Engineer: The problem here is a patch built mostly from strands, where methionines (Met33, Met47, Met49, Met56) and Val54 offer grease while Tyr29, Gln31, Gln50, Ser51 and His58 ask for polar partners. Loops add Met36, Gly52, Pro53 and the acidic Asp91. A binder has to cover the grease without stranding the polar groups. The target is a CBM2 domain-containing protein from Streptosporangiaceae, and the binder is a nanobody.
Target sequence: MRLTRFRPGRFEAEVTIENTGAAPLNQWYVQWMMPMGITMTRAWHGMKMQSGPVGMIHAPESSPRLAPGKKASARFTATLKKGEDRPRFTDVTCG
Starting nanobody: EVQLVESGGGLVQAGGSLRLSCVASGIHLNNFVNAWYRQPPGNERDWVATIFGEHTFEADSVKGRFTVSRDNAKNTLYLQMNSLEPEDTATYYCWDFQNGIWGQGTLVTVSS

Predicted starting complex, target first:
């Protein structure tokens, strides 16, 4: 994951997943922890989900499969309180 | 087929405690994001608590009173609710983010 744009009260980030295994991933996902008070607002090339400080991007319904050796990328926007520093994304897991 | 079944709801006096269970089948809970939500009568569902790996998070309105946990051997998500208040009256749902499914809900009624 990487932060692609940061402004007071909002940001944009990119999520990339690579299938390093030998079998395809069906309905791939990426999930992470982020500071409280962040709300994901829009996503592209992936389905956003959120539960408290846990953020997620799931494979879009139109393209759920990720073949071995391939990558997928999604982008999302979010809000946070003005005055908060750039968020850190921790405990990133995928599959 | 993936299913989530909540239980443990009921009628309790204010100040009391309940332990809700969510038994999963068709998946293993231990590696996924799972959450409790509640829907007060006539209102929208609100986030209550989330478990992610070994990390747990509770909403500010219930922090210090409610504790989310998971028992991997029983494939069960729990919500320990202490110091219950009438405002906690709701149908409680568990949610699995991997499969995007809800349980059927369990009703908790807290009387004053």
């Amino acid at each position: 994951m990487r932060l692609t744009r940061f402004r007071p009260g909002r940001f944009e980030a990119e999520v990339t997943i690579e299938n390093t295994g030998a079998a395809p991933l069906n309905q791939w996902y990426v999930q992470w922890m982020m500071p409280m008070g962040i709300t994901m607002t829009r996503a592209w090339h992936g389905m956003k989900m959120q539960s408290g400080p846990v953020g997620m991007i799931h494979a879009p319904e139109s393209s759920p499969r990720l073949a071995p050796g391939k990558k997928a990328s999604a982008r999302f926007t979010a809000t946070l309180k003005k005055g908060e520093d750039r968020p850190r994304f921790t405990d990133v897991t995928c599959g | 087929e993936v299913q989530l079944v909540e239980s443990g709801g009921g009628l309790v006096q204010a100040g009391g405690s309940l332990r809700l269970s969510c038994v999963a089948s068709g998946i293993h809970l231990n590696n996924f994001v799972n959450a409790w939500y509640r829907q007060p009568p006539g209102n929208e569902r609100d986030w209550v608590a989330t478990i992610f790996g070994e990390h747990t998070f509770e909403a500010d309105s219930v922090k210090g009173r409610f504790t989310v946990s998971r028992d991997n051997a029983k494939n069960t998500l729990y919500l320990q609710m202490n110091s219950l208040e009438p405002e906690d009256t709701a149908t409680y749902y568990c949610w699995d983010f991997q499969n995007g499914i809800w349980g059927q809900g369990t009703l908790v009624t807290v009387s004053s």
Numbers run sequentially along each chain, so they aren't standard antibody numbering. What are your answers based on?

Analyst: On computation alone: the structures are modelled, and each reported effect comes from how a structure prediction model rates the interface. Nothing has been measured, so whether any of these designs binds is unknown.

Engineer: Begin with CDR2. What does leucine in place of Phe52 do?

Analyst: This variant is predicted to bind worse, so the starting design stays the working design. Phe52 lies against the target's Gln31, Trp32, Met33, Val54 and Asp91. The model finds no reliable placement for Leu52, so its contacts can't be read. Losing a broad aromatic ring is a likely cause.

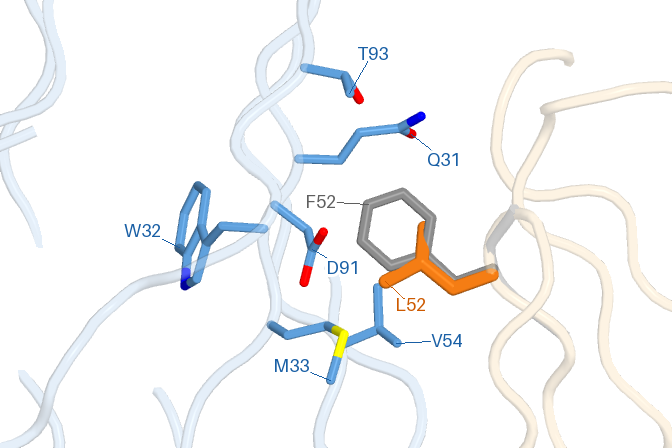
Leucine in place of Phe52, laid onto the earlier design's pose, near the target's Gln31, Trp32, Met33, Val54, Asp91 and Thr93; the old side chain is gray, the new one orange and the target blue. The close-ups each come from a single predicted structure, whose polar contacts are dashed; some don't hold up in repeat predictions, and the text doesn't count them.

Engineer: Next, four mutations together: tryptophan in place of Phe32, leucine in place of Ala35, leucine in place of His55 and threonine in place of Phe97.

Analyst: The modelled interface deteriorates, and the working design is unchanged. Phe97, in CDR3, covers the target's Met49, Gln50, Ser51 and Met56, while His55 rests on Met33. Phe32 and Ala35, both in CDR1, make only marginal contact, with Tyr29 and Ser51. None of the replacements is placed with confidence. Threonine offers much less greasy surface than phenylalanine, which may contribute, but the four effects can't be separated.

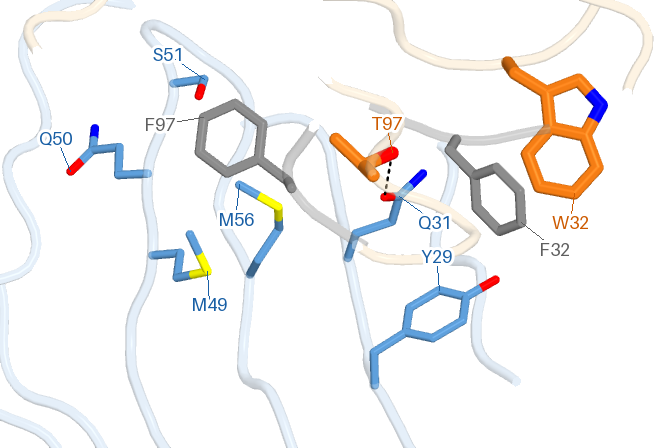
Threonine in place of Phe97 and tryptophan in place of Phe32, with the target's Tyr29, Gln31, Met49, Gln50, Ser51 and Met56.

Engineer: What about asparagine in place of Gln98, in CDR3?

Analyst: It ranks higher, and Asn98 joins the working design. Gln98 lies against the target's Tyr29; Asn98 instead hydrogen-bonds to Gln31. Some contacts go: Trp47 lets go of Gly52 and Pro53, and Phe97 of Gln50. The shorter side chain keeps the amide, and its new polar pairing plausibly outweighs those losses.

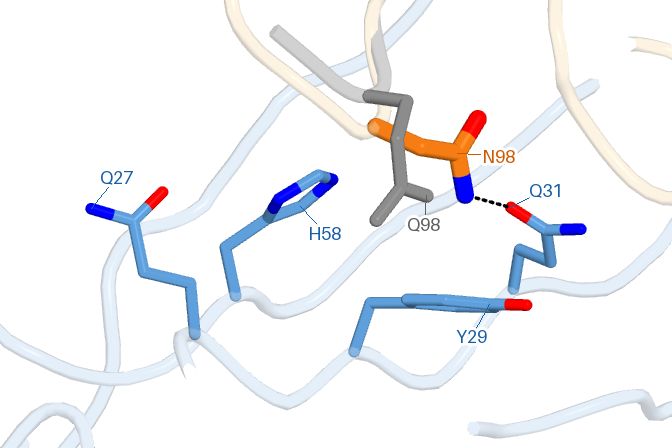
Asparagine in place of Gln98, near the target's Gln27, Tyr29, Gln31 and His58.

Engineer: Then aspartate in place of Asn98, almost the same shape?

Analyst: It is computed to be strongly unfavorable, and Asn98 stays. The hydrogen bond to the target's Gln31 can no longer be relied on, because Asp98 has no dependable pose. The two side chains are close in size, so the likely culprit is the negative charge replacing a neutral amide.

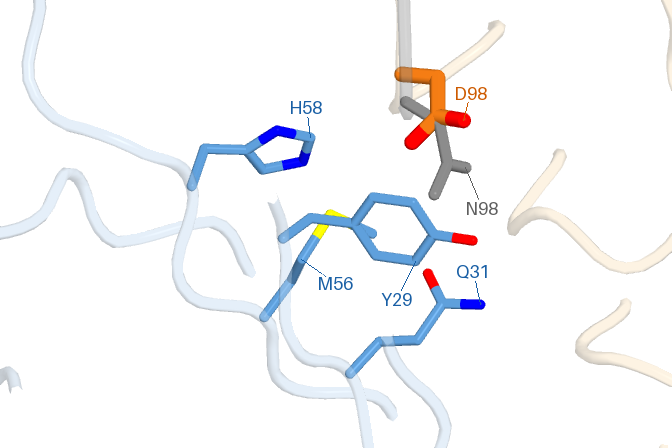
Aspartate in place of Asn98, near the target's Tyr29, Gln31, Met56 and His58.

Engineer: Back to CDR2, with valine in place of Phe57.

Analyst: This one ranks lower and is not carried forward. Phe57 covers the target's Met33, Pro53 and Val54, and Val57 has no trustworthy placement. Valine is still greasy but much smaller, so it probably covers less of that surface.

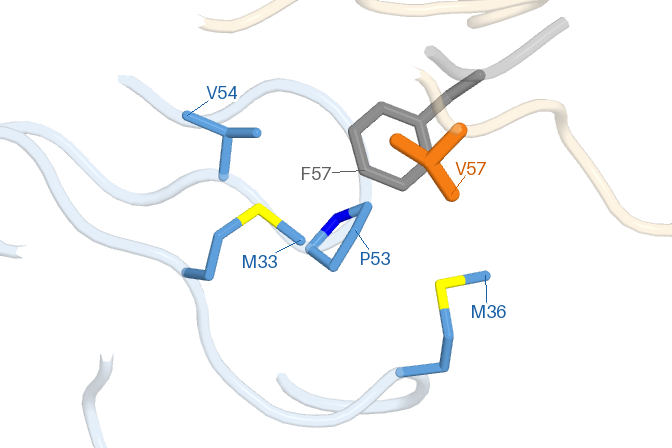
Valine in place of Phe57, near the target's Met33, Met36, Pro53 and Val54.

Engineer: Now alanine in place of Val33, lysine in place of Thr50, leucine in place of Phe52 and leucine in place of Phe57, all at once.

Analyst: The set is predicted to be severely damaging, and the working design stands. Val33, in CDR1, touches the target's Gln31, Val54 and Met56. Thr50 both touches and hydrogen-bonds to Ser51, and the two phenylalanines cover Met33 and Val54 between them, among other residues. No new side chain is confidently placed. Three of the mutations trim greasy bulk and the fourth adds a positive charge, but nothing here shows which matters most.

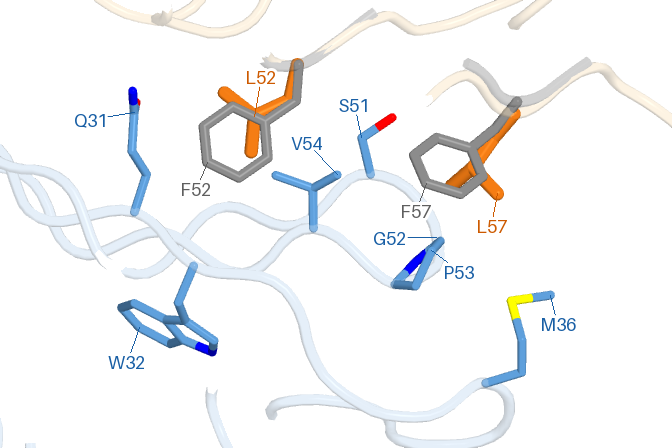
Leucine in place of Phe52 and of Phe57, laid onto the earlier design's pose, with the target's Gln31, Trp32, Met36, Ser51, Gly52, Pro53 and Val54.

Engineer: Two CDR3 mutations next: methionine in place of Phe97 and isoleucine in place of Gly100.

Analyst: The modelled interface improves by a large margin, and both mutations are kept. Met97 holds on to the target's Met49, Ser51 and Met56, adds Gln50, and makes a hydrogen bond to His58 through its own backbone. Gly100 had no steady contact, whereas Ile100 lies against Met49 and His58. Tyr37 also gains hydrogen bonds to Ser51 and to the backbone of Gln50. Extra greasy surface facing methionines is a reasonable explanation, though the pair can't be split.

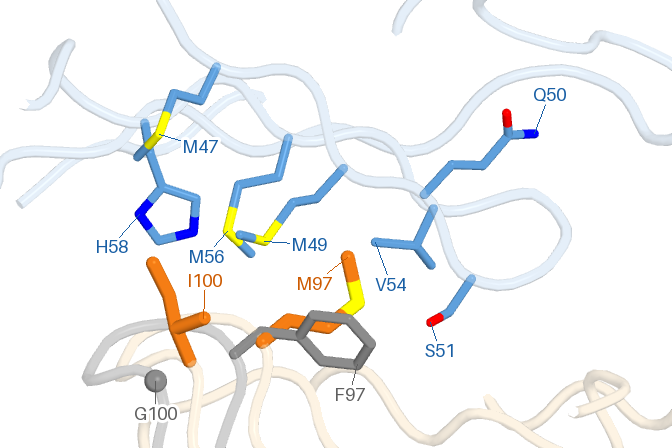
Methionine in place of Phe97 and isoleucine in place of Gly100, with the target's Met47, Met49, Gln50, Ser51, Val54, Met56 and His58.

Engineer: On that design, histidine in place of Val33 with leucine in place of Phe57?

Analyst: It ranks far lower, so neither is adopted. Val33 rests on the target's Val54 and Met56, but His33 only grazes Gln31. Phe57 reaches Met33, Pro53 and Val54, while Leu57 keeps Pro53 alone. Thr50 gains a hydrogen bond to Ser51 as Tyr37 loses its own. Reduced greasy contact at both positions probably explains the fall.

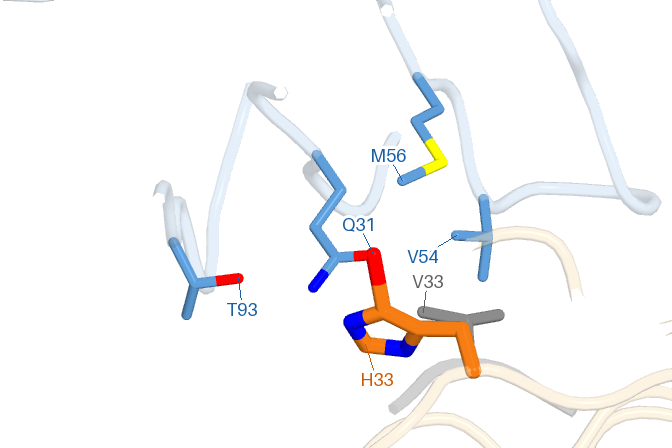
Histidine in place of Val33, near the target's Gln31, Val54, Met56 and Thr93.

Engineer: Glutamine in place of Thr50, plus asparagine in place of Ile100?

Analyst: This pair is predicted to bind much worse, and the working design holds. Thr50 touches the target's Ser51 and Val54 and hydrogen-bonds to the backbone of Ser51; Ile100 covers Met49 and His58. Neither replacement has a reliable pose. A polar side chain facing Met49 is a poor match on general grounds, but the share owed to each mutation is unknown.

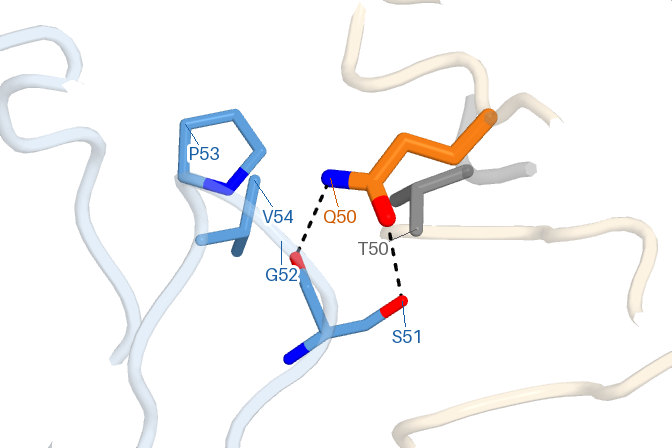
Glutamine in place of Thr50, near the target's Ser51, Gly52, Pro53 and Val54.

Engineer: Methionine in place of Val33 with asparagine in place of Thr50?

Analyst: Computed to be highly unfavorable, so both original residues remain. The contacts at stake are Val33 with the target's Val54 and Met56, and Thr50 with Ser51 and Val54. Both new side chains are bulkier than the old ones and may fit less well, but with neither placed confidently, the contacts don't settle it.

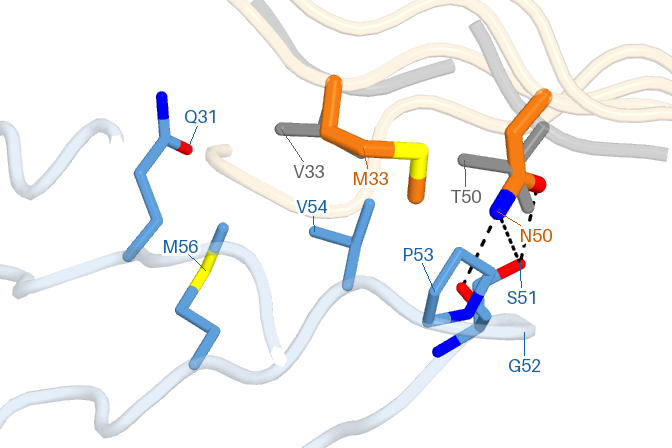
Asparagine in place of Thr50 and methionine in place of Val33, with the target's Gln31, Ser51, Gly52, Pro53, Val54 and Met56.

Engineer: In CDR3, histidine in place of Asn98 and alanine in place of Ile100.

Analyst: The modelled interface deteriorates sharply, and the variant is dropped. Asn98 touches the target's Tyr29 and Met56 and hydrogen-bonds to Gln31; His98 keeps only Tyr29. Ala100 just grazes Met49, where Ile100 covered both Met49 and His58. The backbone hydrogen bond from Met97 to His58 disappears too. Lost bulk at 100 and a lost polar pairing at 98 could both contribute.

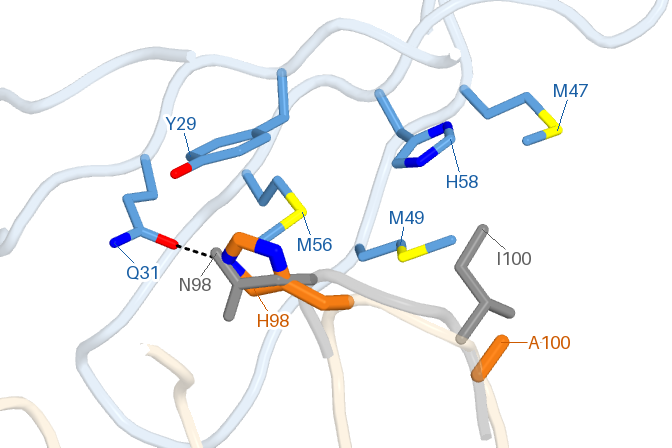
Histidine in place of Asn98 and alanine in place of Ile100, with the target's Tyr29, Gln31, Met47, Met49, Met56 and His58.

Engineer: Tyrosine in place of Glu58, in CDR2?

Analyst: It is predicted to be tolerated, with essentially no change, so the working design keeps Glu58. Glu58 has no steady contact with the target, and Tyr58 only skims Met36. A position this far out has little to lose or gain.

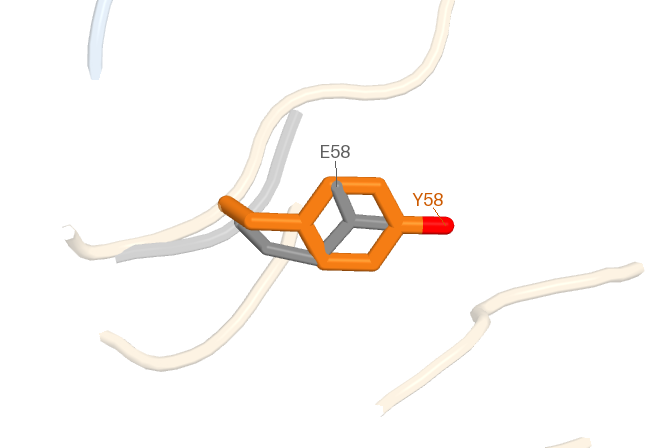
Tyrosine in place of Glu58, with no target residue close enough to be drawn.

Engineer: Tyrosine in place of Phe52 and proline in place of Asn98?

Analyst: The pair ranks far lower and goes no further. Yet Tyr52 keeps every contact of Phe52 and adds hydrogen bonds to the target's Thr93 and the backbone of Asp91. Pro98 still touches Tyr29 and Met56, and its backbone bonds to His58, but the side-chain hydrogen bond to Gln31 is gone, as is Met97's backbone bond. Proline has no amide side chain to replace Asn98's, which may matter. The contacts alone don't account for so large a drop.

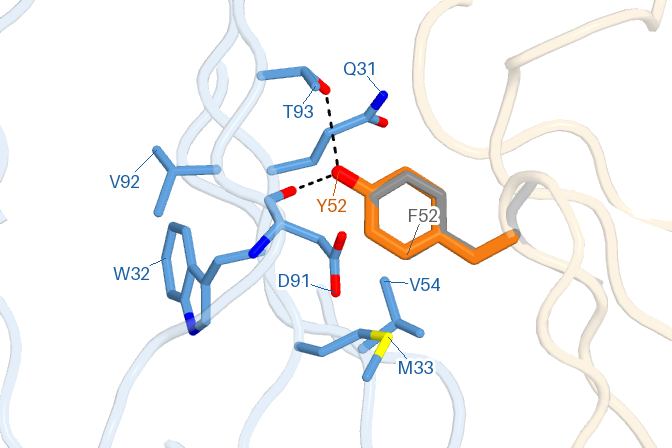
Tyrosine in place of Phe52, near the target's Gln31, Trp32, Met33, Val54, Asp91, Val92 and Thr93.

Engineer: Position 33 alone this time: glycine in place of Val33.

Analyst: Predicted to be very damaging, so Val33 stays. Its contacts with the target's Val54 and Met56 vanish, and a backbone hydrogen bond from Gly33 to Gln31 doesn't make up for them. Glycine has no side chain to cover grease, and here no second mutation clouds the result.

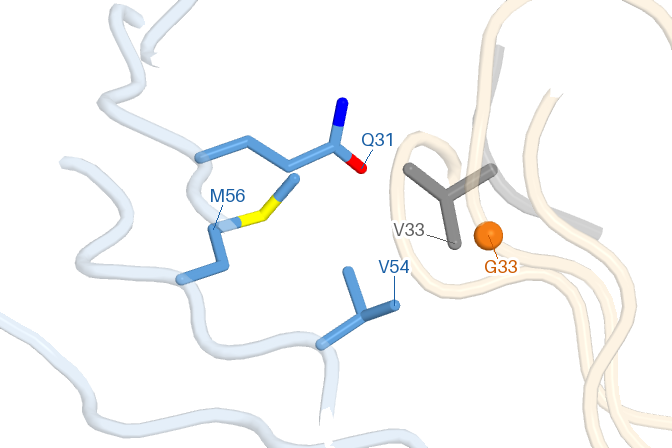
Glycine in place of Val33, near the target's Gln31, Val54 and Met56.

Engineer: And position 50 alone, with histidine in place of Thr50?

Analyst: This variant is predicted to bind far worse, leaving Thr50 in place. Thr50 hydrogen-bonds to the backbone of the target's Ser51 and touches Ser51 and Val54. His50 can't be placed with confidence. Its larger ring probably doesn't fit where the small threonine does.

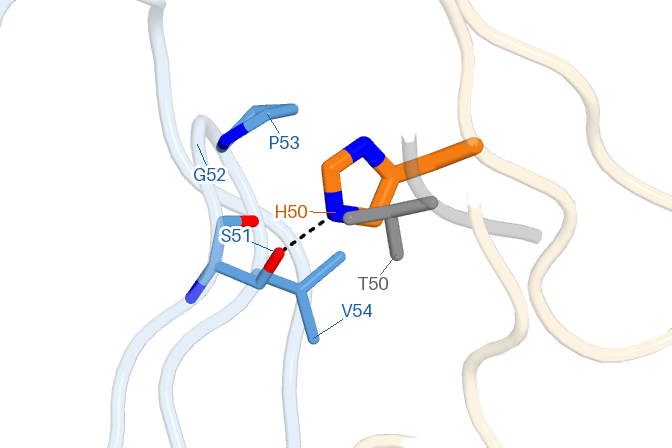
Histidine in place of Thr50, near the target's Ser51, Gly52, Pro53 and Val54.

Engineer: Four together: histidine in place of Phe32, asparagine in place of Phe52, arginine in place of His55 and alanine in place of Asn99.

Analyst: The modelled interface improves, and all four enter the working design. Arg55 still lies on the target's Met33 and now forms a salt bridge with Asp91. Asn52 gives up most of Phe52's contact, while positions 32 and 99 have no steady contact after the change. Elsewhere, Met97 reaches Val54 and Asn98 adds a hydrogen bond to Tyr29, but Val33 loses Met56. Opposite charges meeting at Asp91 offer a plausible reason, though no single mutation can claim the gain.

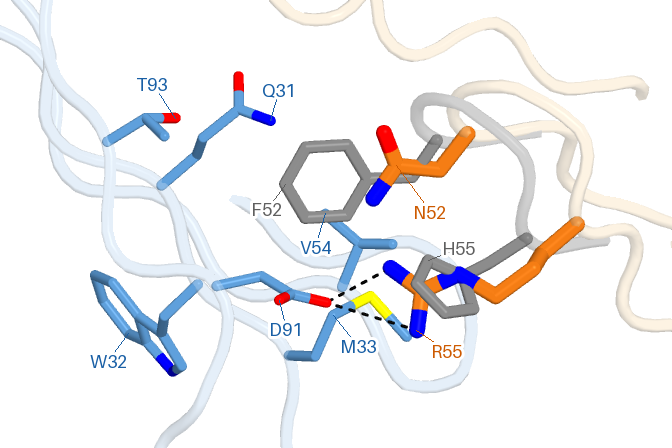
Asparagine in place of Phe52 and arginine in place of His55, with the target's Gln31, Trp32, Met33, Val54, Asp91 and Thr93.

Engineer: Does phenylalanine in place of Met97 now work?

Analyst: No, it is computed to be strongly unfavorable, and Met97 is retained. Met97 touches the target's Met49, Gln50, Ser51, Val54 and Met56, and its backbone bonds to His58. Phe97 has no dependable pose. Both residues are greasy, so the difference may lie in methionine's slimmer, more flexible shape.

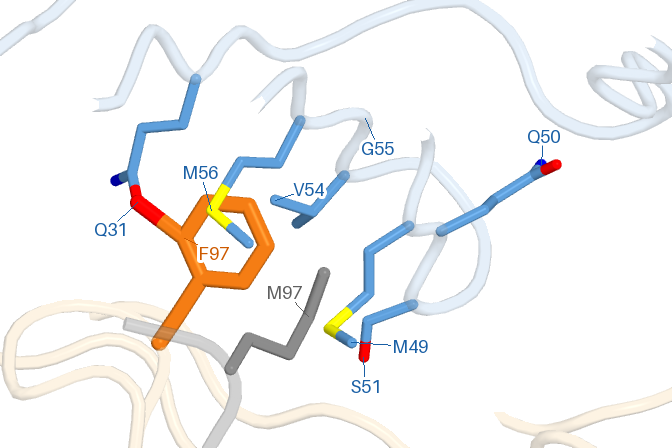
Phenylalanine in place of Met97, near the target's Gln31, Met49, Gln50, Ser51, Val54, Gly55 and Met56.

Engineer: Tyrosine in place of Phe57?

Analyst: The ranking hardly moves, so the working design keeps Phe57. Both side chains lie against the target's Met33 and Pro53. The aromatic ring seems to be what counts, with the added hydroxyl making no visible difference.

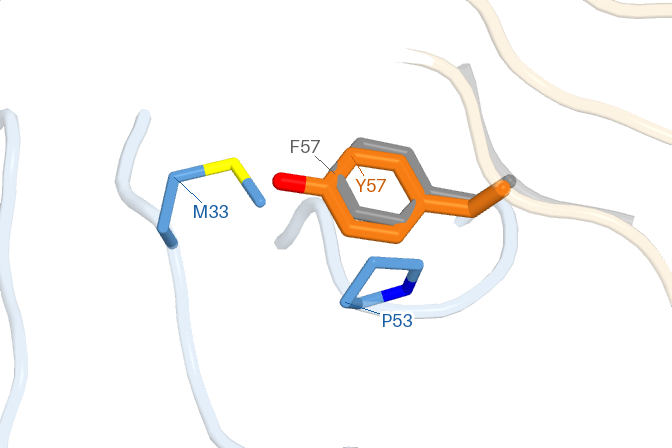
Tyrosine in place of Phe57, near the target's Met33 and Pro53.

Engineer: Then proline in place of Ala35, asparagine in place of Thr50, tyrosine in place of Arg55 and valine in place of Ile100.

Analyst: The combination ranks far lower and is rejected. It puts at risk Thr50's hydrogen bond to the backbone of the target's Ser51, Arg55's salt bridge with Asp91, and Ile100's cover of Met49 and His58. None of the four is confidently placed. Tyrosine can't replace arginine's positive charge, which may be part of the loss, but the blame can't be divided.

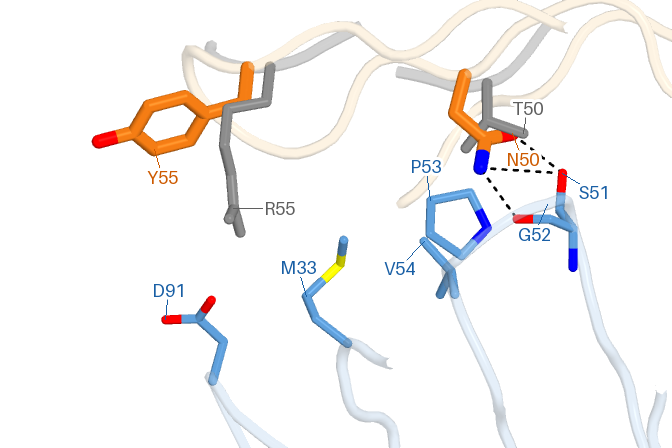
Asparagine in place of Thr50 and tyrosine in place of Arg55, with the target's Met33, Ser51, Gly52, Pro53, Val54 and Asp91.

Engineer: So which design comes out on top?

Analyst: The one carrying His32, Asn52, Arg55, Met97, Asn98, Ala99 and Ile100. It ranks far above the start, and its modelled interface is confident.
Best design: EVQLVESGGGLVQAGGSLRLSCVASGIHLNNHVNAWYRQPPGNERDWVATINGERTFEADSVKGRFTVSRDNAKNTLYLQMNSLEPEDTATYYCWDMNAIIWGQGTLVTVSS

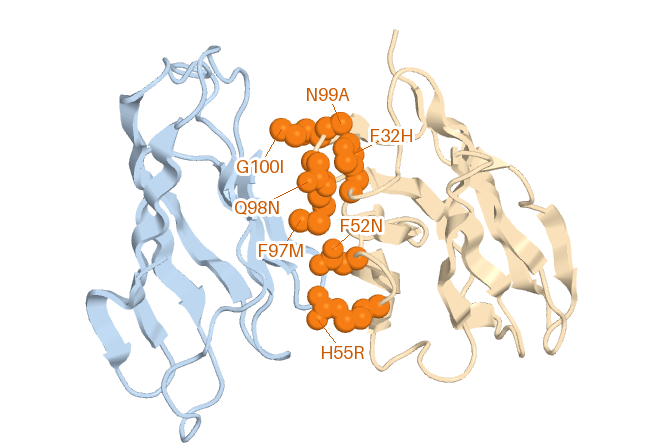
The whole final complex, with the target in pale blue, the binder in pale orange and the side chains that differ from the start as orange spheres.

Engineer: What does this target want from a binder?

Analyst: The predictions favor a greasy CDR3 core, with Met97 and Ile100 over the target's Met49 and neighboring residues. Going back to phenylalanine at 97 is heavily penalized on its own; at 100, asparagine, alanine and valine all appear in losing variants, but never alone. Position 98 favors a short, neutral amide: glutamine ranks below asparagine, and aspartate far below.

Position 50 favors a small side chain that can hydrogen-bond to the backbone of Ser51. Histidine fails there by itself, and lysine, glutamine and asparagine fail in company. Position 33 favors valine: glycine alone is very costly, and alanine, histidine and methionine fall only in combinations. Position 57 wants an aromatic ring, either phenylalanine or tyrosine, since valine is worse.

At position 55, arginine facing Asp91 looks promising, but it arrived with three other mutations. Position 52 is less clear: leucine hurts in the starting design, yet asparagine sits in the best one. Tyr37 and Trp47 also contribute contacts in the final model, but were never varied. What to avoid, then, is a negative charge at 98, lost bulk at 33 or 57, and a larger side chain at 50.